# Tuning an antibody against a plant leucine-rich repeat domain

The target is a disease resistance R13L4/SHOC-2-like protein containing a leucine-rich repeat domain, from the 50 kb inversion clade of legumes. The site spans neighbouring strands, their adjoining loops and a helical edge, mixing aromatic and charged side chains.

Target sequence: MEEKVKELLQNCPKLQLPCLPSVKDLTVWYCSNEQLKSISNLNALNQLHLCDSDQVSCFPEGMMNNMTSLATLHIYSFRELKELPSDITKLTALSHLRISNCGKLECLPEQGWERLSSLRQLSIIECKSLGSLPDGVRHFTSIFDY

Starting antibody Fv: VH: EVQLVESGGGLVQPKGSLKLSCAASGFTFEEFYMNWVRQAPGKGLEWVARIEFEFLDYVTYYADSVKDRFTISRDDSQSMLYLQMNNLKTEDTAMYYCVRDQRDYWGQGTSVTVSS VL: DIQMTQSPASLSASVGETVTITCRASGNNNGGLAWFQQKQGKSPQLLVYNTKNLADGVPSRFSGSGSGTQYSLKINSLQPEDFGSYYCQHYNISSTTFGGGTKLEIK

Computed backbone of the complex, before any changes:
């Protein structure tokens, strides 16, 4: 039985993470783009909860490229977020994607959803500005309340 | 429209207990963490407690002034937030507000008076 | 916990004047700072989040500023509907504190 390693980061926008190669479960509150860049090399992550950002309007390019083990991604209450990066479709181990209460989110990536062969649940909840879903996401077993 | 409606306030004696309720509607309640904030008569705002949602294991946080006396809880199936207040003191006299996550929606409040 | 020192505690000003309310944090706060308006008999309402961002529907005569430990709310060209109480809030998951408040009264 693998021991889970959890790390909680909150309200430290200038904090540069030390090398945490074993961290598997990470929850970050009030994050900034700098903090998002700093977690991009945590390639052992299995679960990532990104909660409550008033600053981030878009994710850093390439942030998700090294998250090859990530199974769960939860983006909660990013008040200024307007779009998701296209590299979200590179998370080939992803089984659960949850995006909730991102009121300015206007669009999802149009291409690449077929690469998410492990995705079992896609939830988009309380994302009031989202106008339409790409064709590639309509076939997942999912909850859409936008 | 988002609505938060508090109830259960009233007059209670010191060392007594009271349970406040907050009925939520107009949004997906289970997706939001929730807070209680209070305001003593003629005084400022004081945060009381917070409860996370299911994905974060319903973790709770309390102000030092109420720790071990108050218990925040929620029922996602009924869209209800609760505050169980035990061993009440006169300094707990306040209007109690139900507040959604990042402070964007507040209820009207329910009044609690602790007096002998 | 971070303590918020809000000043002044009360302020009298005339319609048309410009006023500034300040908050000082007791320690480093690189997270979110919010401002709230509370009219008598009503619940607080969000004015500003993330130091400078106006909430929906808030008039542009309100502005927030600050960094580090010093923050300000400025109200240009006061209107009759602007009097009431104002609170700052430093927010953190484990430490959520409000300033002591500023009562703004029309002279």
């Amino acid at each position: 039985m693998e021991e889970k390693v959890k790390e909680l980061l909150q309200n430290c926008p200038k904090l540069q993470l030390p090398c945490l190669p074993s961290v598997k479960d990470l929850t970050v509150w009030y994050c900034s783009n700098e903090q998002l860049k700093s977690i991009s090399n945590l390639n052992a992550l299995n679960q990532l909860h990104l909660c409550d950002s008033d600053q981030v309007s878009c994710f850093p390019e390439g942030m998700m490229n090294n998250m090859t083990s990530l199974a769960t991604l939860h983006i909660y209450s990013f008040r200024e977020l307007k779009e998701l990066p296209s590299d979200i479709t590179k998370l080939t181990a992803l089984s659960h994607l949850r995006i909730s209460n991102c009121g300015k989110l206007e669009c999802l990536p149009e291409q690449g959803w077929e690469r998410l062969s492990s995705l079992r649940q896609l939830s988009i909840i309380e994302c009031k500005s989202l106008g339409s879903l790409p064709d590639g996401v309509r076939h997942f077993t999912s909850i859409f309340d936008y | 429209e988002v609505q938060l409606v508090e109830s259960g306030g009233g007059l209670v004696q010191p060392k007594g207990s009271l349970k406040l309720s907050c009925a939520a509607s107009g949004f997906t309640f289970e997706e939001f963490y929730m807070n209680w904030v209070r305001q003593a008569p003629g005084k400022g705002l004081e945060w009381v407690a917070r409860i996370e949602f299911e994905f974060l294991d319903y973790v709770t946080y309390y102000a030092d002034s109420v720790k071990d006396r108050f218990t925040i809880s929620r029922d996602d199936s009924q869209s209800m937030l609760y505050l169980q207040m035990n061993n009440l003191k006169t300094e707990d006299t306040a209007m109690y507000y139900c507040v959604r996550d990042q402070r964007d929606y507040w209820g009207q409040g329910t009044s609690v008076t602790v007096s002998s | 916990d971070i303590q918020m020192t809000q000043s002044p505690a009360s302020l009298s000003a005339s319609v048309g004047e410009t006023v500034t309310i300040t908050c000082r944090a007791s320690g480093n706060n690189n997270g979110g700072l919010a401002w709230f308006q509370q009219k008598q008999g009503k619940s607080p309402q969000l004015l500003v989040y993330n130091t400078k961002n106006l909430a929906d529907g808030v008039p542009s005569r309100f502005s927030g500023s600050g960094s580090g430990t010093q923050y300000s709310l400025k109200i240009n060209s006061l209107q009759p509907e602007d009097f009431g109480s104002y609170y700052c809030q430093h927010y953190n998951i484990s430490s959520t504190t409000f300033g002591g408040g500023t009562k703004l009264e029309i002279k």

Binder residues are marked HC (heavy chain) or LC (light chain), and unmarked residues are the target's. Numbering is sequential along each chain. All structures and outcomes here are predicted, with no experimental check. Each candidate is compared with the parent sequence, the best design so far.

## Candidate 1: LC I93Y, LC S94N

In CDR-L3, LC Ile93 rests against Gln10 and Trp29, while LC Ser94 hydrogen-bonds to Gln10. The ranking hardly moves, so the parent sequence stays. The tyrosine keeps both contacts and the asparagine finds no steady partner, suggesting that the serine's bond is dispensable.

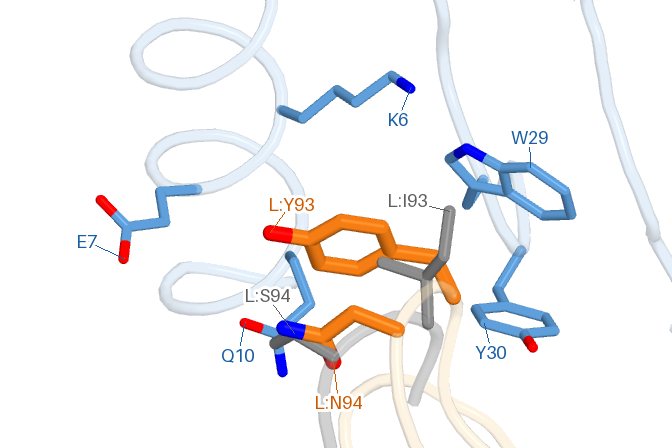
LC I93Y and LC S94N near Gln10 and Trp29, with old side chains gray, new ones orange and target residues blue. Throughout, dashed lines are the polar contacts of just the one model drawn; some don't hold up in repeat predictions, and the text doesn't count them.

## Candidate 2: HC Q102L, LC I93Y

HC Gln102, in CDR-H3, hydrogen-bonds to Arg79 and the Ser77 backbone; LC Ile93 touches Gln10 and Trp29. This candidate ranks worse. The tyrosine adds Leu8 to its contacts, but the leucine loses hold of the target, probably because it cannot hydrogen-bond with these polar loops.

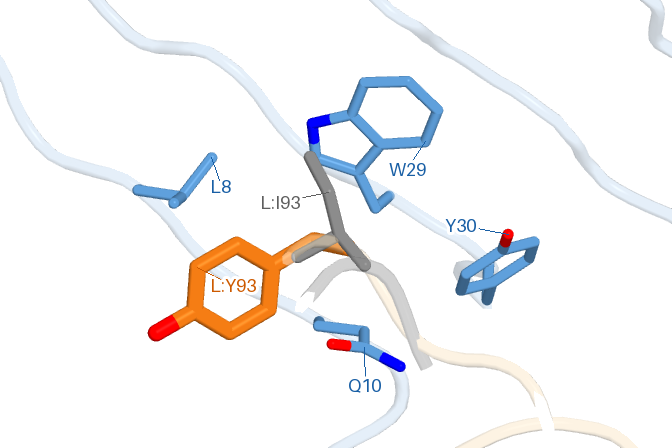
LC I93Y beside Leu8, Gln10 and Trp29.

## Candidate 3: HC E31K, LC Y91S

HC Glu31, in CDR-H1, forms a salt bridge with Arg98, hydrogen-bonds to Ser100 and touches Ile125. LC Tyr91 lies against Tyr30 and bonds to Asp54. The predicted effect is strongly negative, and the complex cannot be placed with confidence. A lysine facing Arg98 would plausibly be repelled, though losing the tyrosine may also contribute.

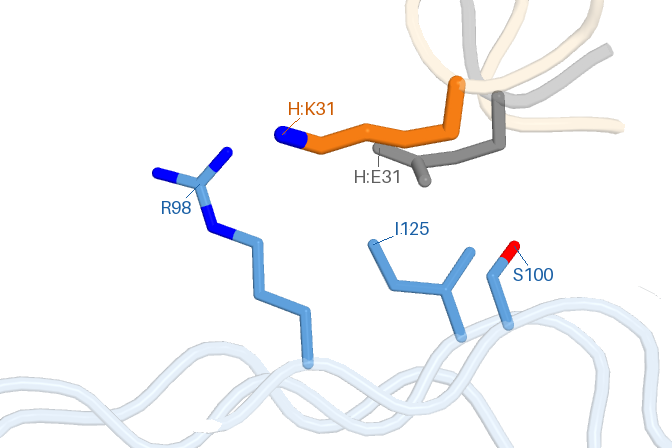
HC E31K with Arg98, Ser100 and Ile125.

## Candidate 4: HC F27M, LC Y49P

HC Phe27 only grazes Glu126. The framework residue LC Tyr49 contacts Asp54 and Arg79 and hydrogen-bonds to Glu80. The prediction is about level, and neither swap is kept. The methionine stays peripheral and the proline gives up most of the tyrosine's contacts. A new bond from LC Asn53 to the Asp54 backbone may compensate, although other bonds to Asp54 disappear.

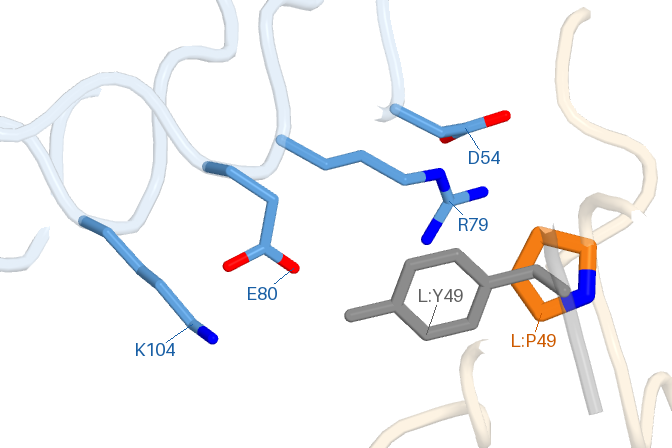
LC Y49P near Asp54, Arg79 and Glu80.

## Candidate 5: HC T28P, LC Y91Q

HC Thr28 touches Ile125 and hydrogen-bonds to Glu126 and Asp145; LC Tyr91 engages Tyr30 and Asp54. The pair comes out behind in the prediction. Proline, lacking both a hydroxyl and a backbone NH, keeps only the packing. The glutamine bonds to Tyr30 but loses Asp54. Either loss could be responsible.

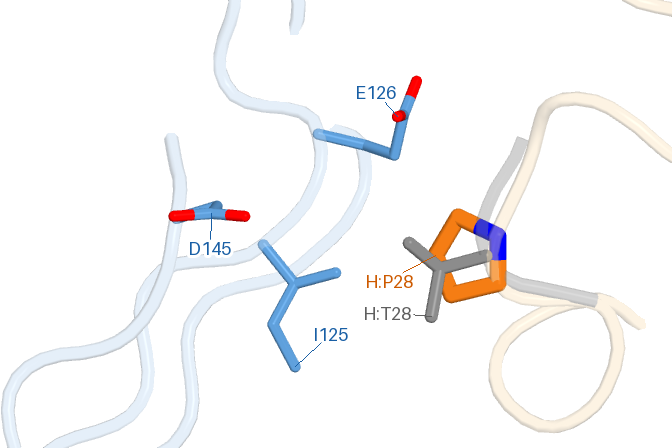
HC T28P beside Ile125, Glu126 and Asp145.

## Candidate 6: HC F53A, LC I93Y

HC Phe53, in CDR-H2, sits against His74 and Tyr76, and LC Ile93 against Gln10 and Trp29. The result is essentially a tie, leaving the parent sequence in place. The tyrosine again reaches Leu8. Alanine makes no steady contact, but HC Phe55 shifts from Arg98 to Tyr76, perhaps covering for the missing ring.

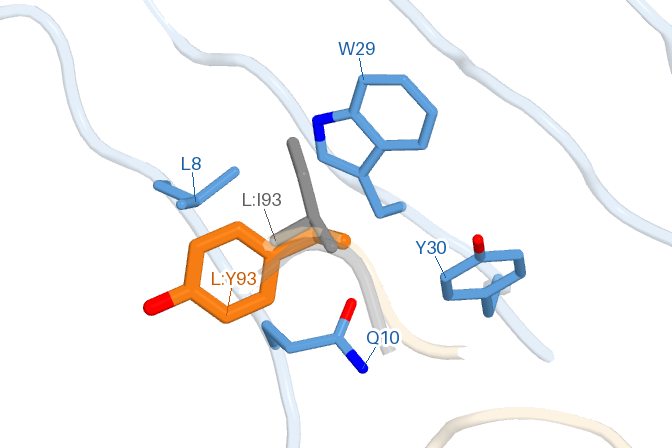
LC I93Y with Leu8, Gln10 and Trp29.

## Candidate 7: HC E31D, LC I93Y

HC Glu31, the partner of Arg98 and Ser100, is shortened by one carbon, and LC Ile93 is replaced beside Gln10 and Trp29. The candidate ranks lower. The tyrosine preserves its predecessor's contacts, while aspartate keeps the salt bridge but loses the Ser100 hydrogen bond. Reach therefore seems to matter as well as charge.

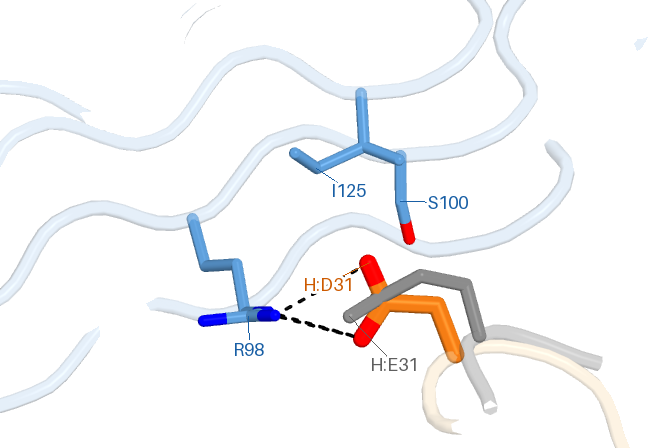
HC E31D with Arg98, Ser100 and Ile125.

## Candidate 8: HC F53A, HC Q102R

HC Phe53 contacts His74 and Tyr76, and HC Gln102 bonds to Ser77 and Arg79. This combination ranks better and becomes the parent sequence. The arginine retains the Ser77 backbone bond and forms salt bridges with Asp52 and Asp54, which plausibly outweigh its closeness to the positive Arg79. Alanine again has no steady contact, and HC Phe55 spreads onto His49, Cys51 and Tyr76. Both changes may help.

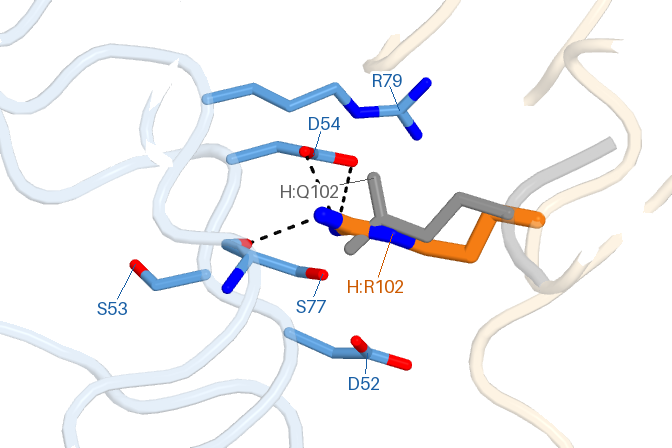
HC Q102R among Asp52, Asp54, Ser77 and Arg79.

## Candidate 9: HC R50L, HC D101E

In the new parent sequence, HC Arg50 brushes Trp29 and Tyr30, and HC Asp101 lightly touches Ser77 and Asn101. The predicted effect is negative. Leucine makes no steady contact. Glutamate gains bonds to Tyr76 and Ser77 and a salt bridge with Arg79, yet approaches the negative Asp52. That repulsion may contribute, as may LC Asn92 losing Asn11 and Tyr30.

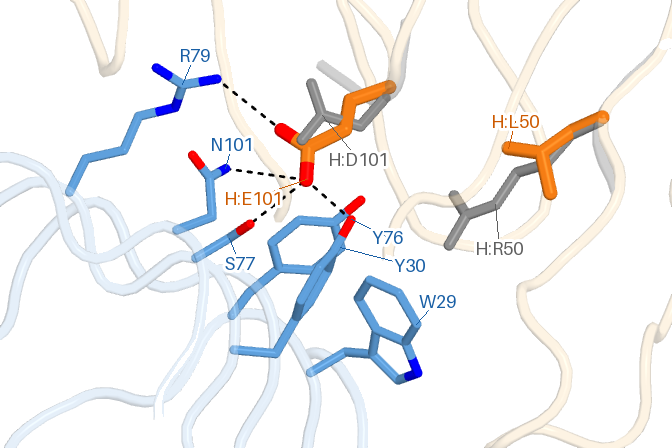
HC D101E and HC R50L near Trp29, Tyr30, Tyr76, Ser77 and Arg79.

## Candidate 10: HC E30S, HC R102P, LC L33V, LC I93Y

HC Glu30 and LC Leu33 have no steady target contact, HC Arg102 bridges Asp52 and Asp54, and LC Ile93 now just grazes Asn11. Together the swaps rank worse. Serine and valine remain unengaged, and tyrosine meets Gln10 and Trp29, but proline only leans on Arg79. The lost salt bridges are a likely cause, though four simultaneous swaps prevent a firm assignment.

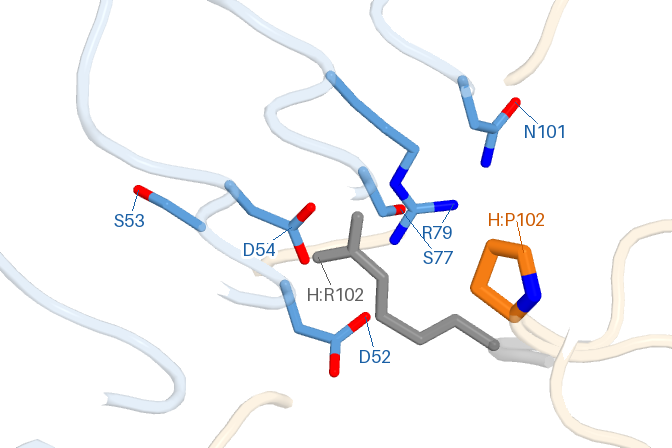
HC R102P with Asp52, Asp54, Ser77 and Arg79.

## Candidate 11: HC E52M, LC G31T

HC Glu52 lies against Trp29, while LC Gly31, in CDR-L1, has no steady partner. The candidate comes out ahead in the prediction, and both swaps carry forward. Methionine keeps the Trp29 contact, and threonine adds packing against Tyr30. An uncharged side chain may suit the indole better than a carboxylate, but the two contributions cannot be separated.

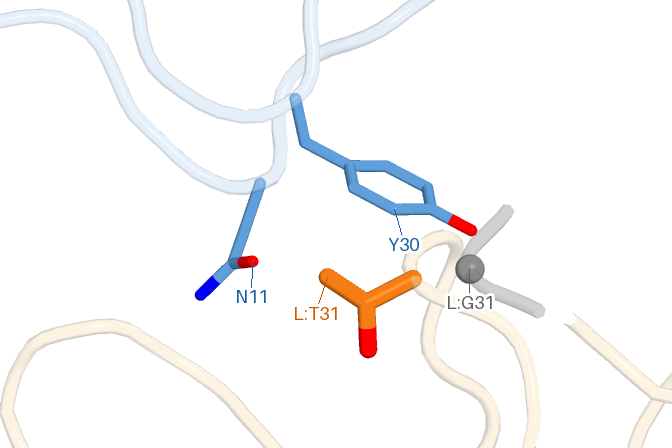
LC G31T near Asn11 and Tyr30.

## Candidate 12: HC F32T, HC R100N

HC Phe32 nestles against Tyr76, Asn101 and Glu126, and HC Arg100 lightly touches the last two. This pair ranks much lower. Threonine only skims Tyr76 and Asn101, asparagine makes no steady contact, and HC Arg102 loses its packing on Asp52. Removing both a ring and a positive charge near Glu126 probably loosens the surrounding interface.

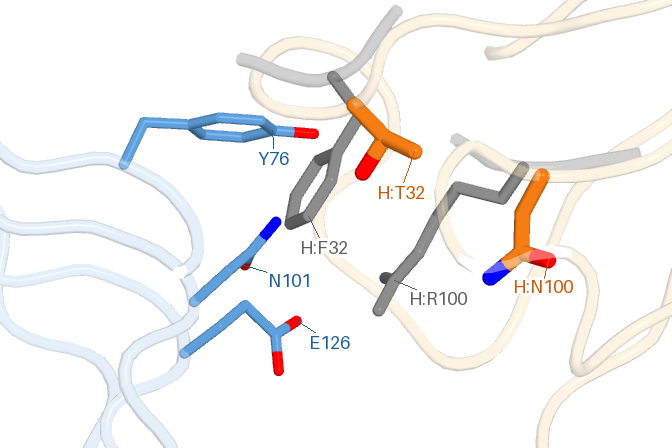
HC F32T and HC R100N with Tyr76, Asn101 and Glu126.

## Candidate 13: HC L56F, LC I93H

HC Leu56 and LC Ile93 both touch Trp29, and the latter also meets Gln10. The ranking is little changed, so the parent sequence stands. Phenylalanine extends to Thr27 and Cys51, and histidine bonds to Gln10. These gains may be offset by HC Glu31 losing His74 and HC Phe32 losing Tyr76.

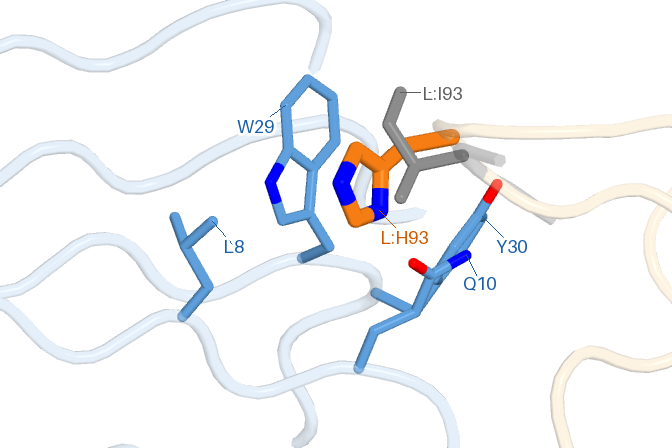
LC I93H beside Gln10 and Trp29.

## Candidate 14: HC M52F, HC F55W, LC Y91E, LC I93Y

HC Met52 touches Trp29, and HC Phe55 covers His49, Cys51, His74 and Tyr76. LC Tyr91 now bonds to Asp52, while LC Ile93 contacts Gln10 and Trp29. The set ranks higher and is kept. The new HC rings retain the same partners, perhaps covering them more fully. LC Tyr93 packs against Trp29 and bonds to Glu7 and, through backbone, Tyr30, whereas LC Glu91 merely brushes Tyr30. No single swap can be credited.

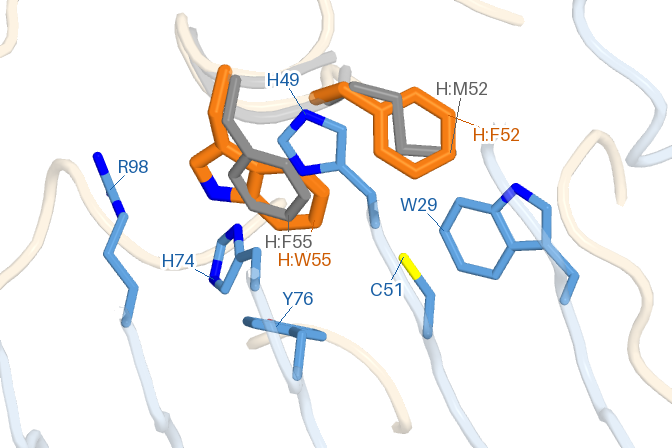
HC F55W and HC M52F against Trp29, His49, Cys51, His74 and Tyr76.

## What this target wants

Candidate 14 is the best design, ranking far above the start with a confidently predicted interface. It carries HC E52F, F53A, F55W and Q102R, and LC G31T, Y91E and I93Y.

Final sequence: VH: EVQLVESGGGLVQPKGSLKLSCAASGFTFEEFYMNWVRQAPGKGLEWVARIFAEWLDYVTYYADSVKDRFTISRDDSQSMLYLQMNNLKTEDTAMYYCVRDRRDYWGQGTSVTVSS VL: DIQMTQSPASLSASVGETVTITCRASGNNNTGLAWFQQKQGKSPQLLVYNTKNLADGVPSRFSGSGSGTQYSLKINSLQPEDFGSYYCQHENYSSTTFGGGTKLEIK

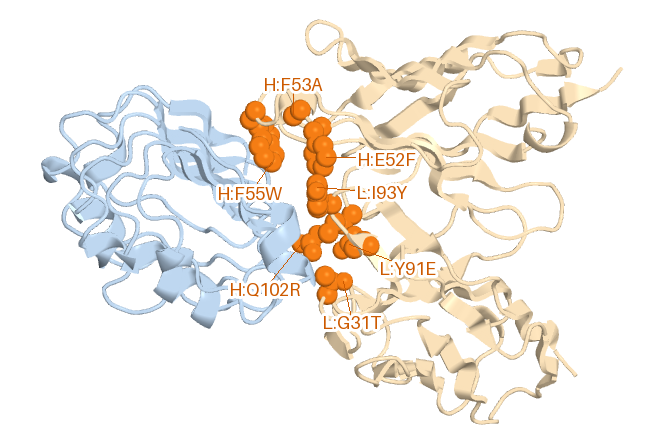
The final complex, with the target pale blue, the binder pale orange and side chains that differ from the start as orange spheres.

The predictions favor aromatic cover over the strands: HC Phe52 on Trp29, HC Trp55 across His49, Cys51, His74 and Tyr76, and HC Phe32 between Tyr76 and the neighbouring loops. Around this they favor matched charges, with HC Glu31 reaching Arg98, HC Arg102 bridging Asp52 and Asp54, and HC Arg100 facing Glu126. HC Thr28 supplies a hydroxyl for Asp145, and LC Thr31 packs against Tyr30. LC 93 tolerates several bulky side chains, and HC 53 can be small.

With the caveat that swaps always come in groups, the predictions argue against reversing or shortening the charged side chain at HC 31, nonpolar residues at HC 102, proline at HC 28, and shrinking HC 32 and HC 100 together.